# A nanobody against a RelE/ParE family toxin

A glutamate sat on a helix of the target, its acidic side chain flanked by isoleucine and, a turn away, tyrosine. The site around it combined helical faces with the edge of a strand. The target was a type II toxin-antitoxin system RelE/ParE family toxin from Bacillota, possibly one domain of it, and the binder was a 121-residue nanobody.

Target sequence: MKYDIILSEEAHSDVDSVLHYIVNVLKNPTAAKNLLDKIEKVYTDIANNPFMYAYCNNSRLQNDEYRKVVINHYVLIYRVDEAKNTVFVVRLFYGRQNYIALI

Starting nanobody: QVQLVESGGGLVQAGGSLRLSCTASGYAFRLYIMAWYRQAPGKERELVAAIDPLGETNYADSVKGRFTISRDNTKNTVSLQMDSLKPEDTAVYYCNAKLWLGSVSNGREFWGQGTQVTVSS

Predicted complex (target, then binder):
Amino acid sequence: MKYDIILSEEAHSDVDSVLHYIVNVLKNPTAAKNLLDKIEKVYTDIANNPFMYAYCNNSRLQNDEYRKVVINHYVLIYRVDEAKNTVFVVRLFYGRQNYIALI
Amino acid sequence: QVQLVESGGGLVQAGGSLRLSCTASGYAFRLYIMAWYRQAPGKERELVAAIDPLGETNYADSVKGRFTISRDNTKNTVSLQMDSLKPEDTAVYYCNAKLWLGSVSNGREFWGQGTQVTVSS
């Protein structure tokens, strides 16, 4: 019943870059750990109920069944492959980025 | 991506000491579980020591009391102080890093290239 969480190569890099920025540029390792904990909580939640978050508002992304989750100032984009019992995490964007053009 | 570079390996007589160092690239190092593994010829790679982001350590029974793992989050380094070395410690030693995200099925593990430690009798 629990879905597998699979990150794209880009999603892995997005998480690494965001945490690097907070720790090494902002010098705020506490905030980085808090964000990591929230990301882990979201992964746990969507593994148990992958449909709990809405589709993206953009019509193209919605047609491709991308869903979004807001985590602090970041947006996690994922899609569900029900046949494979898999949640595929596509990207993690800073909320002010035009992520529609980047997907 | 995290990149790991080991140093400090070499040839040493039994009873001697070596200090291995591993420097990570500038990603969020302090959030990673860092470890040293070793592999002798014809044997499987085995965990030697690990240190988590909170500083909690774990050691293989064969090295307890002789080896000490430590980390420096300001220099993005992890070190392995190896004392009272024995010929059976001869192996290639690898630095390893894992990000603390347990729910991901394809979680990433990063490995260094390895550094040779040879202990002569």

All structures and binding effects here were computed rather than measured, and they may be mistaken. Numbering runs sequentially along each chain, not by an antibody scheme. Each mutant was compared with its parent, the best design up to that point.

## P53I

The binder's Pro53, in CDR2, had no steady contact with the target. With P53I, predicted affinity rose, and this mutant became the parent. Ile53 lay against the target's Lys33, whose long hydrocarbon stem probably suited a branched, nonpolar partner. The binder's Leu54 also reached Lys33, and contacts in the other loops rearranged, so the benefit may not have been purely local.

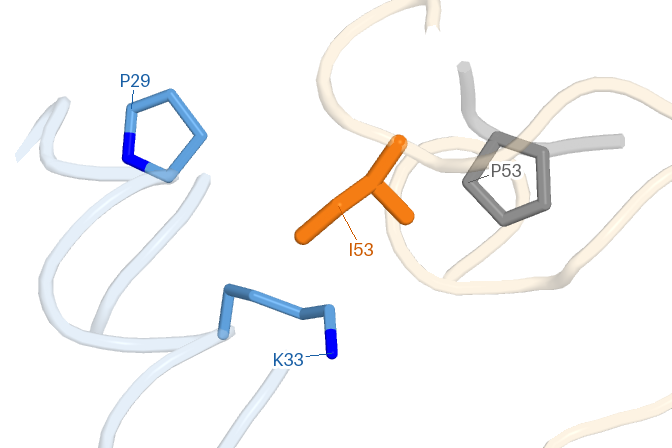
P53I beside the target's Pro29 and Lys33, with the old side chain gray, the new one orange and target residues blue. Dashes in these pictures mark polar contacts in a single prediction; the text follows the consensus of the predictions, so the two can differ.

## S105N

In CDR3, Ser105 hydrogen-bonded to the target's Asp4 and paired backbone to backbone with Ile5. Predicted affinity was greatly diminished by S105N. Asparagine kept the backbone pairing and touched Asp4 and Ile6, but lost the Asp4 hydrogen bond, while the loop gave up contacts with the target's Ile39 and Glu40. A larger side chain here seemed to disturb the rest of CDR3.

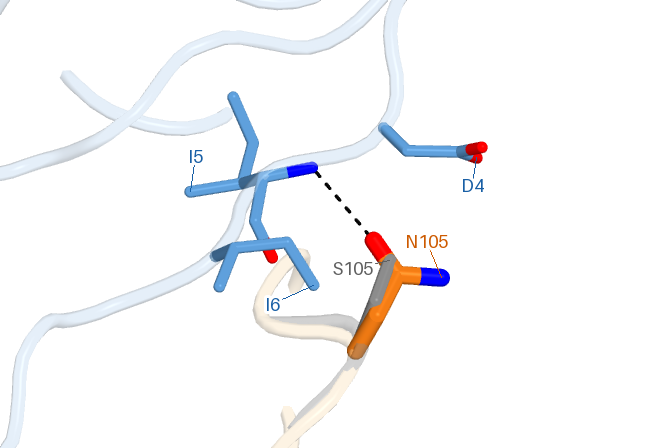
S105N with the target's Asp4, Ile5 and Ile6.

## Y27F

Tyr27, in CDR1, rested against the target's His20. With Y27F, binding was likely to be comparable, and the parent was kept. Phenylalanine made no steady contact, which suggested that the His20 contact had contributed little.

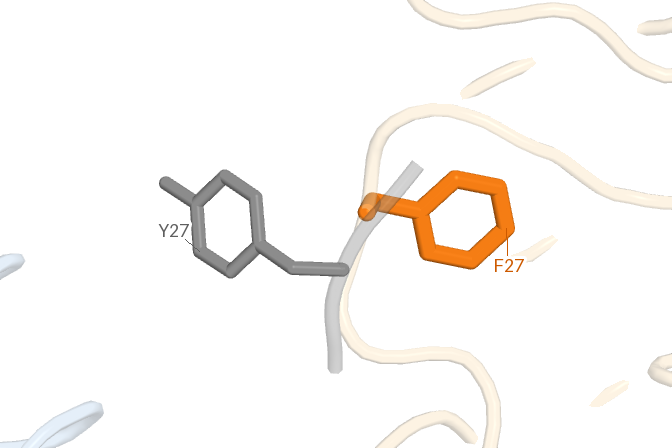
Y27F, with the old binder overlaid on the new pose and no target residue near enough to draw.

## N106G

The binder's Asn106 touched the target's Ile6 and hydrogen-bonded to His12 and the backbone of Leu7. In the model, N106G appeared to leave the binder far worse at binding. Glycine only grazed this region, and the binder's Ser103 lost its hold on Glu40 and Tyr43. The amide had probably anchored the loop between strand and helix, and glycine's flexibility may have compounded its loss.

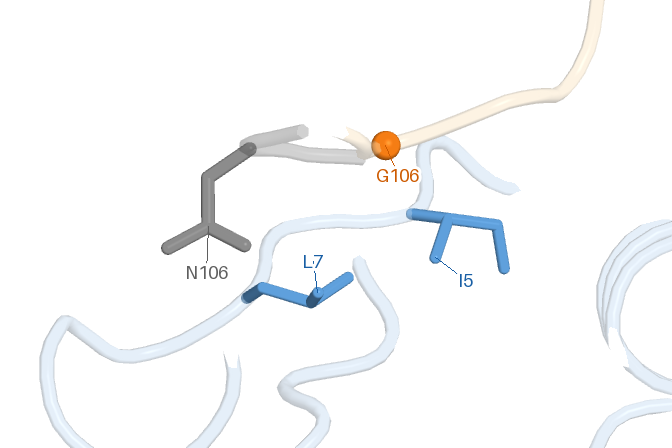
N106G near the target's Ile5 and Leu7, with the old binder overlaid on the new pose.

## I53F/L101S/V104Y

On the binder, Ile53 touched the target's Lys33, Leu101 hydrogen-bonded through its backbone to Glu40, and Val104 nestled against Leu7 and Tyr43. When the binder carried all three substitutions, its predicted affinity fell sharply. No reliable binding arrangement emerged. The new aromatic rings might have crowded the interface, but no single substitution could be blamed.

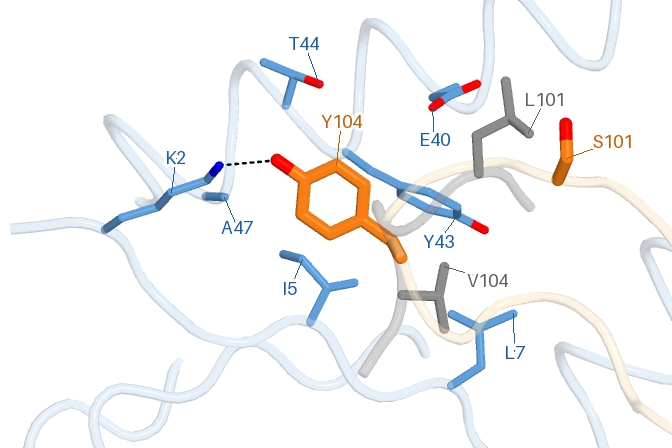
V104Y and L101S among target residues including Leu7, Glu40 and Tyr43.

## S103H

The binder's Ser103 hydrogen-bonded to the target's Glu40 and lay against both it and Tyr43. Predicted affinity was diminished by S103H. Histidine still touched Glu40 but lost the hydrogen bond and the Tyr43 contact, and the binder's Ser105 let go of Asp4. The ring probably could not place a donor where the small hydroxyl had been.

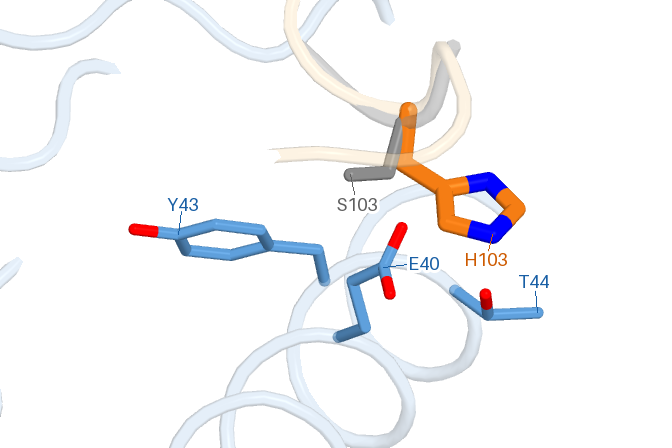
S103H with the target's Glu40, Tyr43 and Thr44.

## L101H

The parent's Leu101 held the target's Glu40 through its backbone alone. With L101H, binding was likely to be better, and the mutant became the new parent. Histidine preserved that bond, settled against Glu40 and added a side-chain hydrogen bond. Unlike leucine, it could offer a donor to the carboxylate, which plausibly explained the gain.

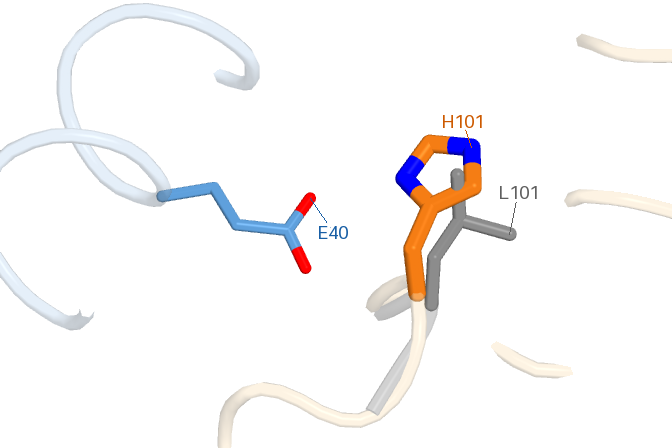
L101H beside the target's Glu40.

## Y27L/S103N/S105T

The binder's Tyr27 touched the target's His20, Ser103 engaged Glu40 and Tyr43, and Ser105 paired with the Ile5 backbone. In the model, Y27L/S103N/S105T appeared to weaken binding. Leu27 had no steady partner, Asn103 merely brushed Ile5 and Ala47, and Thr105 kept the pairing while touching Ile6. Losing the bond from position 103 to Glu40 was a plausible cause, though the substitutions were not separated.

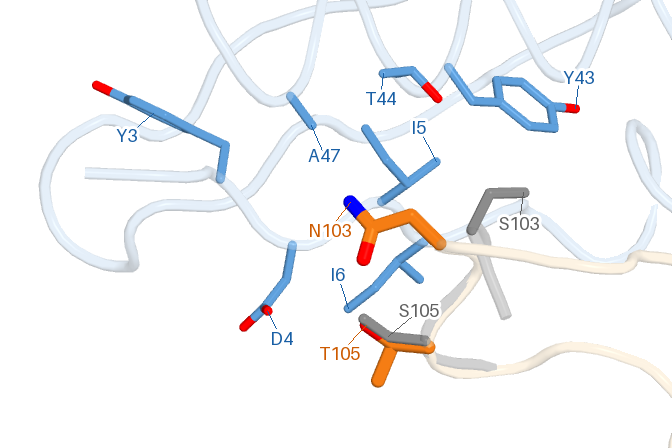
S103N and S105T near target residues including Ile5, Ile6, Tyr43 and Ala47.

## Y27P/A28H/L54I

In the parent, Tyr27 touched the target's His20, Ala28 had no steady contact, and Leu54 in CDR2 covered Pro29, Thr30 and Lys33. When the binder carried Y27P/A28H/L54I, its predicted affinity rose, and all three were carried forward. Pro27 made no steady contact, His28 only skimmed Asp16 and His20, and Ile54 retained Pro29 and Lys33. These contacts did not explain the gain, and this mutant alone could not apportion it.

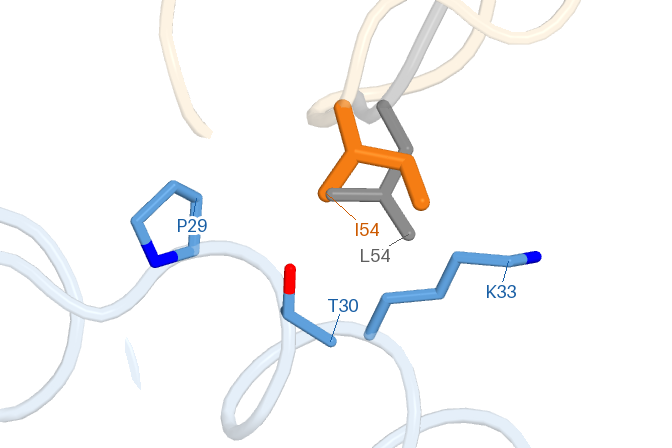
L54I with the target's Pro29, Thr30 and Lys33.

## W100H

The binder's Trp100 spread across the target's Val15, Leu36, Ile39, Glu40 and Tyr43. Predicted affinity was greatly diminished by W100H. Histidine reached only Leu36 and Glu40, and the binder's His101 and Ser103 lost their side-chain hydrogen bonds to Glu40. The broad indole had probably both filled a largely hydrophobic hollow and positioned its neighbors, which a smaller, more polar ring could not do.

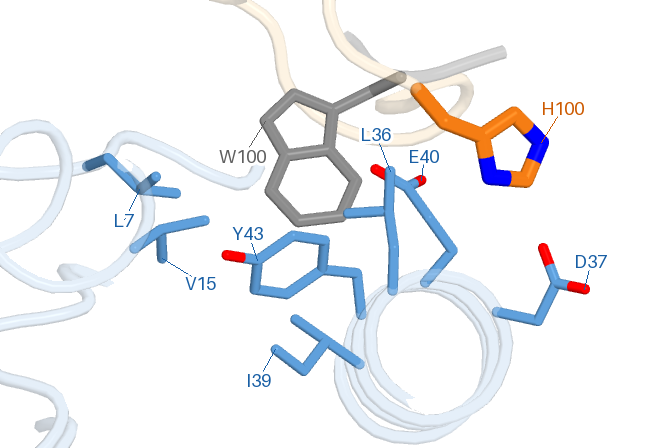
W100H among target residues including Val15, Leu36, Ile39, Glu40 and Tyr43.

## S105M

The binder's Ser105 again hydrogen-bonded to the target's Asp4 and the Ile5 backbone. With S105M, binding was likely to be much poorer. Methionine kept the pairing and touched Asp4 without bonding to it, while the binder's His101 lost its hydrogen bonds to Glu40. As with asparagine, extra bulk at the strand edge seemed to unsettle the loop farther along.

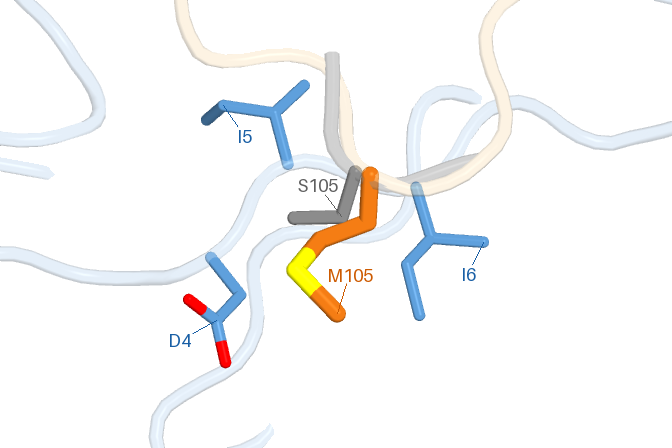
S105M with the target's Asp4, Ile5 and Ile6.

## D52G

Asp52, in CDR2, lay against the target's Lys33 and formed a salt bridge with it. In the model, D52G appeared to leave the binder far worse at binding. Glycine made no steady contact, and the pose shifted: the binder's His28 moved onto Glu9, His12 and Ser13, while its Arg30 and Leu31 lost contacts around Leu19, His20 and Val23. The charge pair had probably helped fix the nanobody's orientation.

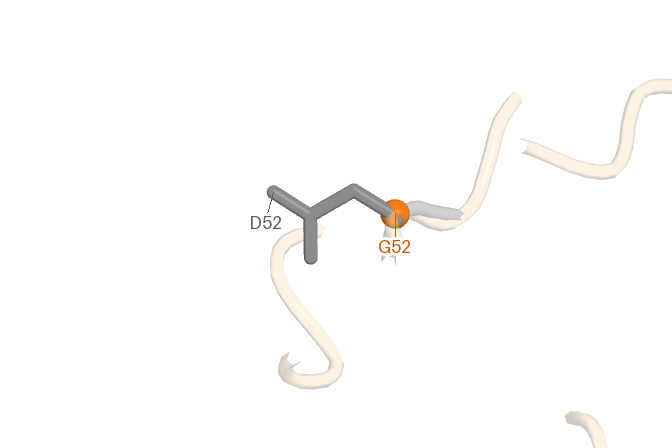
D52G, with the old binder overlaid on the new pose and no target residue close enough to show.

## D52Y

This mutant put a large aromatic in place of the same Asp52, the partner of the target's Lys33. When the binder carried D52Y, its predicted affinity fell steeply. Tyrosine found no steady contact, and the pose shifted, with the binder's His28 now bonding to Ser13 and Asp16. Since both small and large neutral replacements fared badly, the missing negative charge was the likelier cause than size.

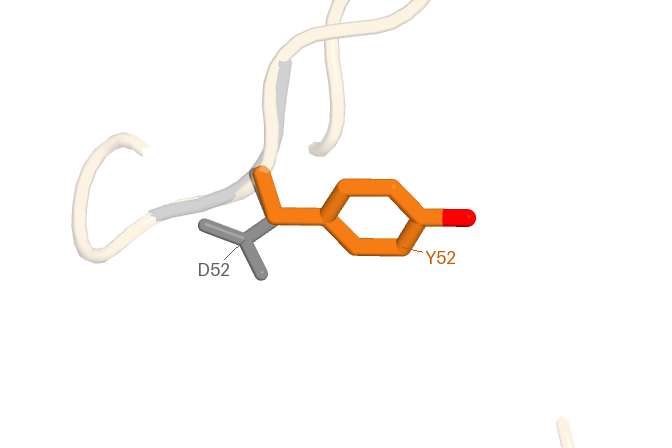
D52Y, with the old binder overlaid on the new pose and no target residue within drawing range.

## S103L

The parent's Ser103 still hydrogen-bonded to the target's Glu40 and touched Tyr43. Predicted affinity was diminished by S103L. Leucine leaned on Tyr43 and Thr44 but could not donate to Glu40, and the binder's Ser105 lost its bond to Asp4. A new backbone bond from the binder's Gly102 to Glu40 apparently did not compensate. As with histidine, the small hydroxyl seemed the better fit.

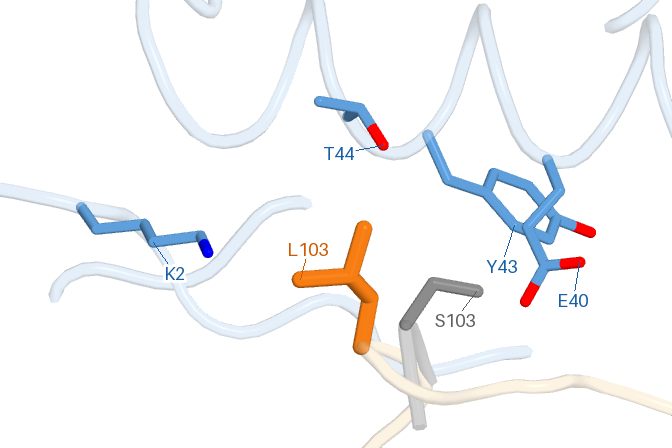
S103L near the target's Glu40, Tyr43 and Thr44.

## I54L

The binder's Ile54 touched the target's Pro29 and Lys33, and I54L restored the original residue. With this reversion, binding was likely to be poorer. Leucine kept only Lys33, and the binder also lost the contact from Leu31 to His20 and the bond from Ser105 to Asp4. This isolated a preference for isoleucine in this background, perhaps through its branching near the backbone, although leucine had reached Pro29 in an earlier parent.

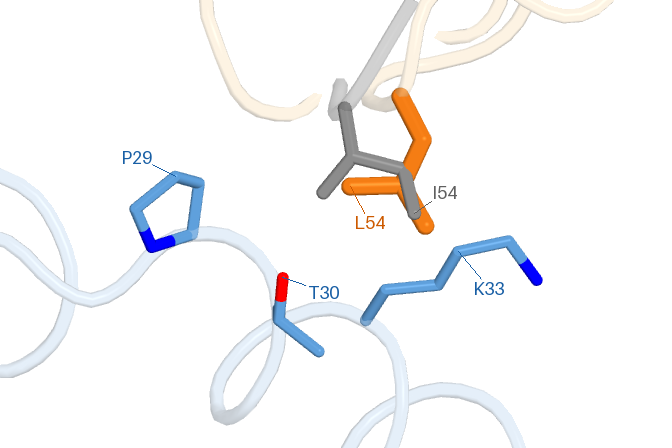
I54L with the target's Pro29, Thr30 and Lys33.

## S103N/S105R/N106H

The binder's Ser103 engaged the target's Glu40 and Tyr43, Ser105 held Asp4 and Ile5, and Asn106 met Ile6, Leu7 and His12. In the model, S103N/S105R/N106H appeared to weaken binding drastically. The complex could not be placed with confidence. Enlarging these closely spaced polar residues together may have disrupted the loop, but their separate effects remained unknown.

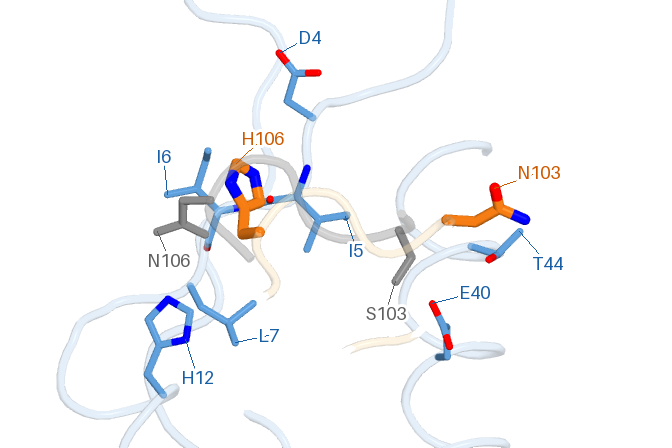
N106H and S103N, overlaid on the earlier design's pose, near target residues including Ile6, Leu7, His12 and Glu40.

## What the target wanted

The best design carried Y27P/A28H/P53I/L54I/L101H. It was predicted to bind far better than the starting nanobody, with a confidently modelled interface.

Final sequence: QVQLVESGGGLVQAGGSLRLSCTASGPHFRLYIMAWYRQAPGKERELVAAIDIIGETNYADSVKGRFTISRDNTKNTVSLQMDSLKPEDTAVYYCNAKLWHGSVSNGREFWGQGTQVTVSS

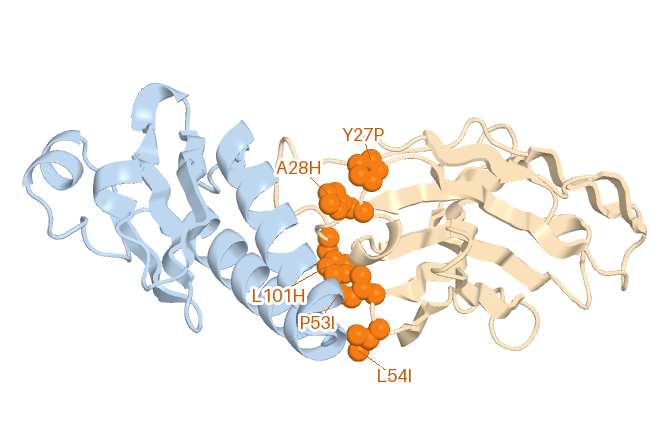
The final complex, with the target pale blue, the binder pale orange and side chains that differ from the start as orange spheres.

In CDR3, the predictions favored a broad aromatic, Trp100, over the target's hydrophobic helical surface, with His101 and the small Ser103 donating hydrogen bonds to the target's Glu40. Along the strand edge, they favored compact polar side chains, Ser105 and Asn106. In CDR2, they favored an acidic Asp52 and nonpolar Ile53 and Ile54 around the target's Lys33.

The binder's Arg30, Leu31, Leu99 and Val104 supplied further packing, and Arg108 formed salt bridges with the target's Glu9 and Asp16, but none was tested alone. Position 27 needed no steady contact. The predictions argued against enlarging the binder's Ser103 or Ser105, shrinking Trp100, removing the Asn106 side chain or giving up the charge on Asp52.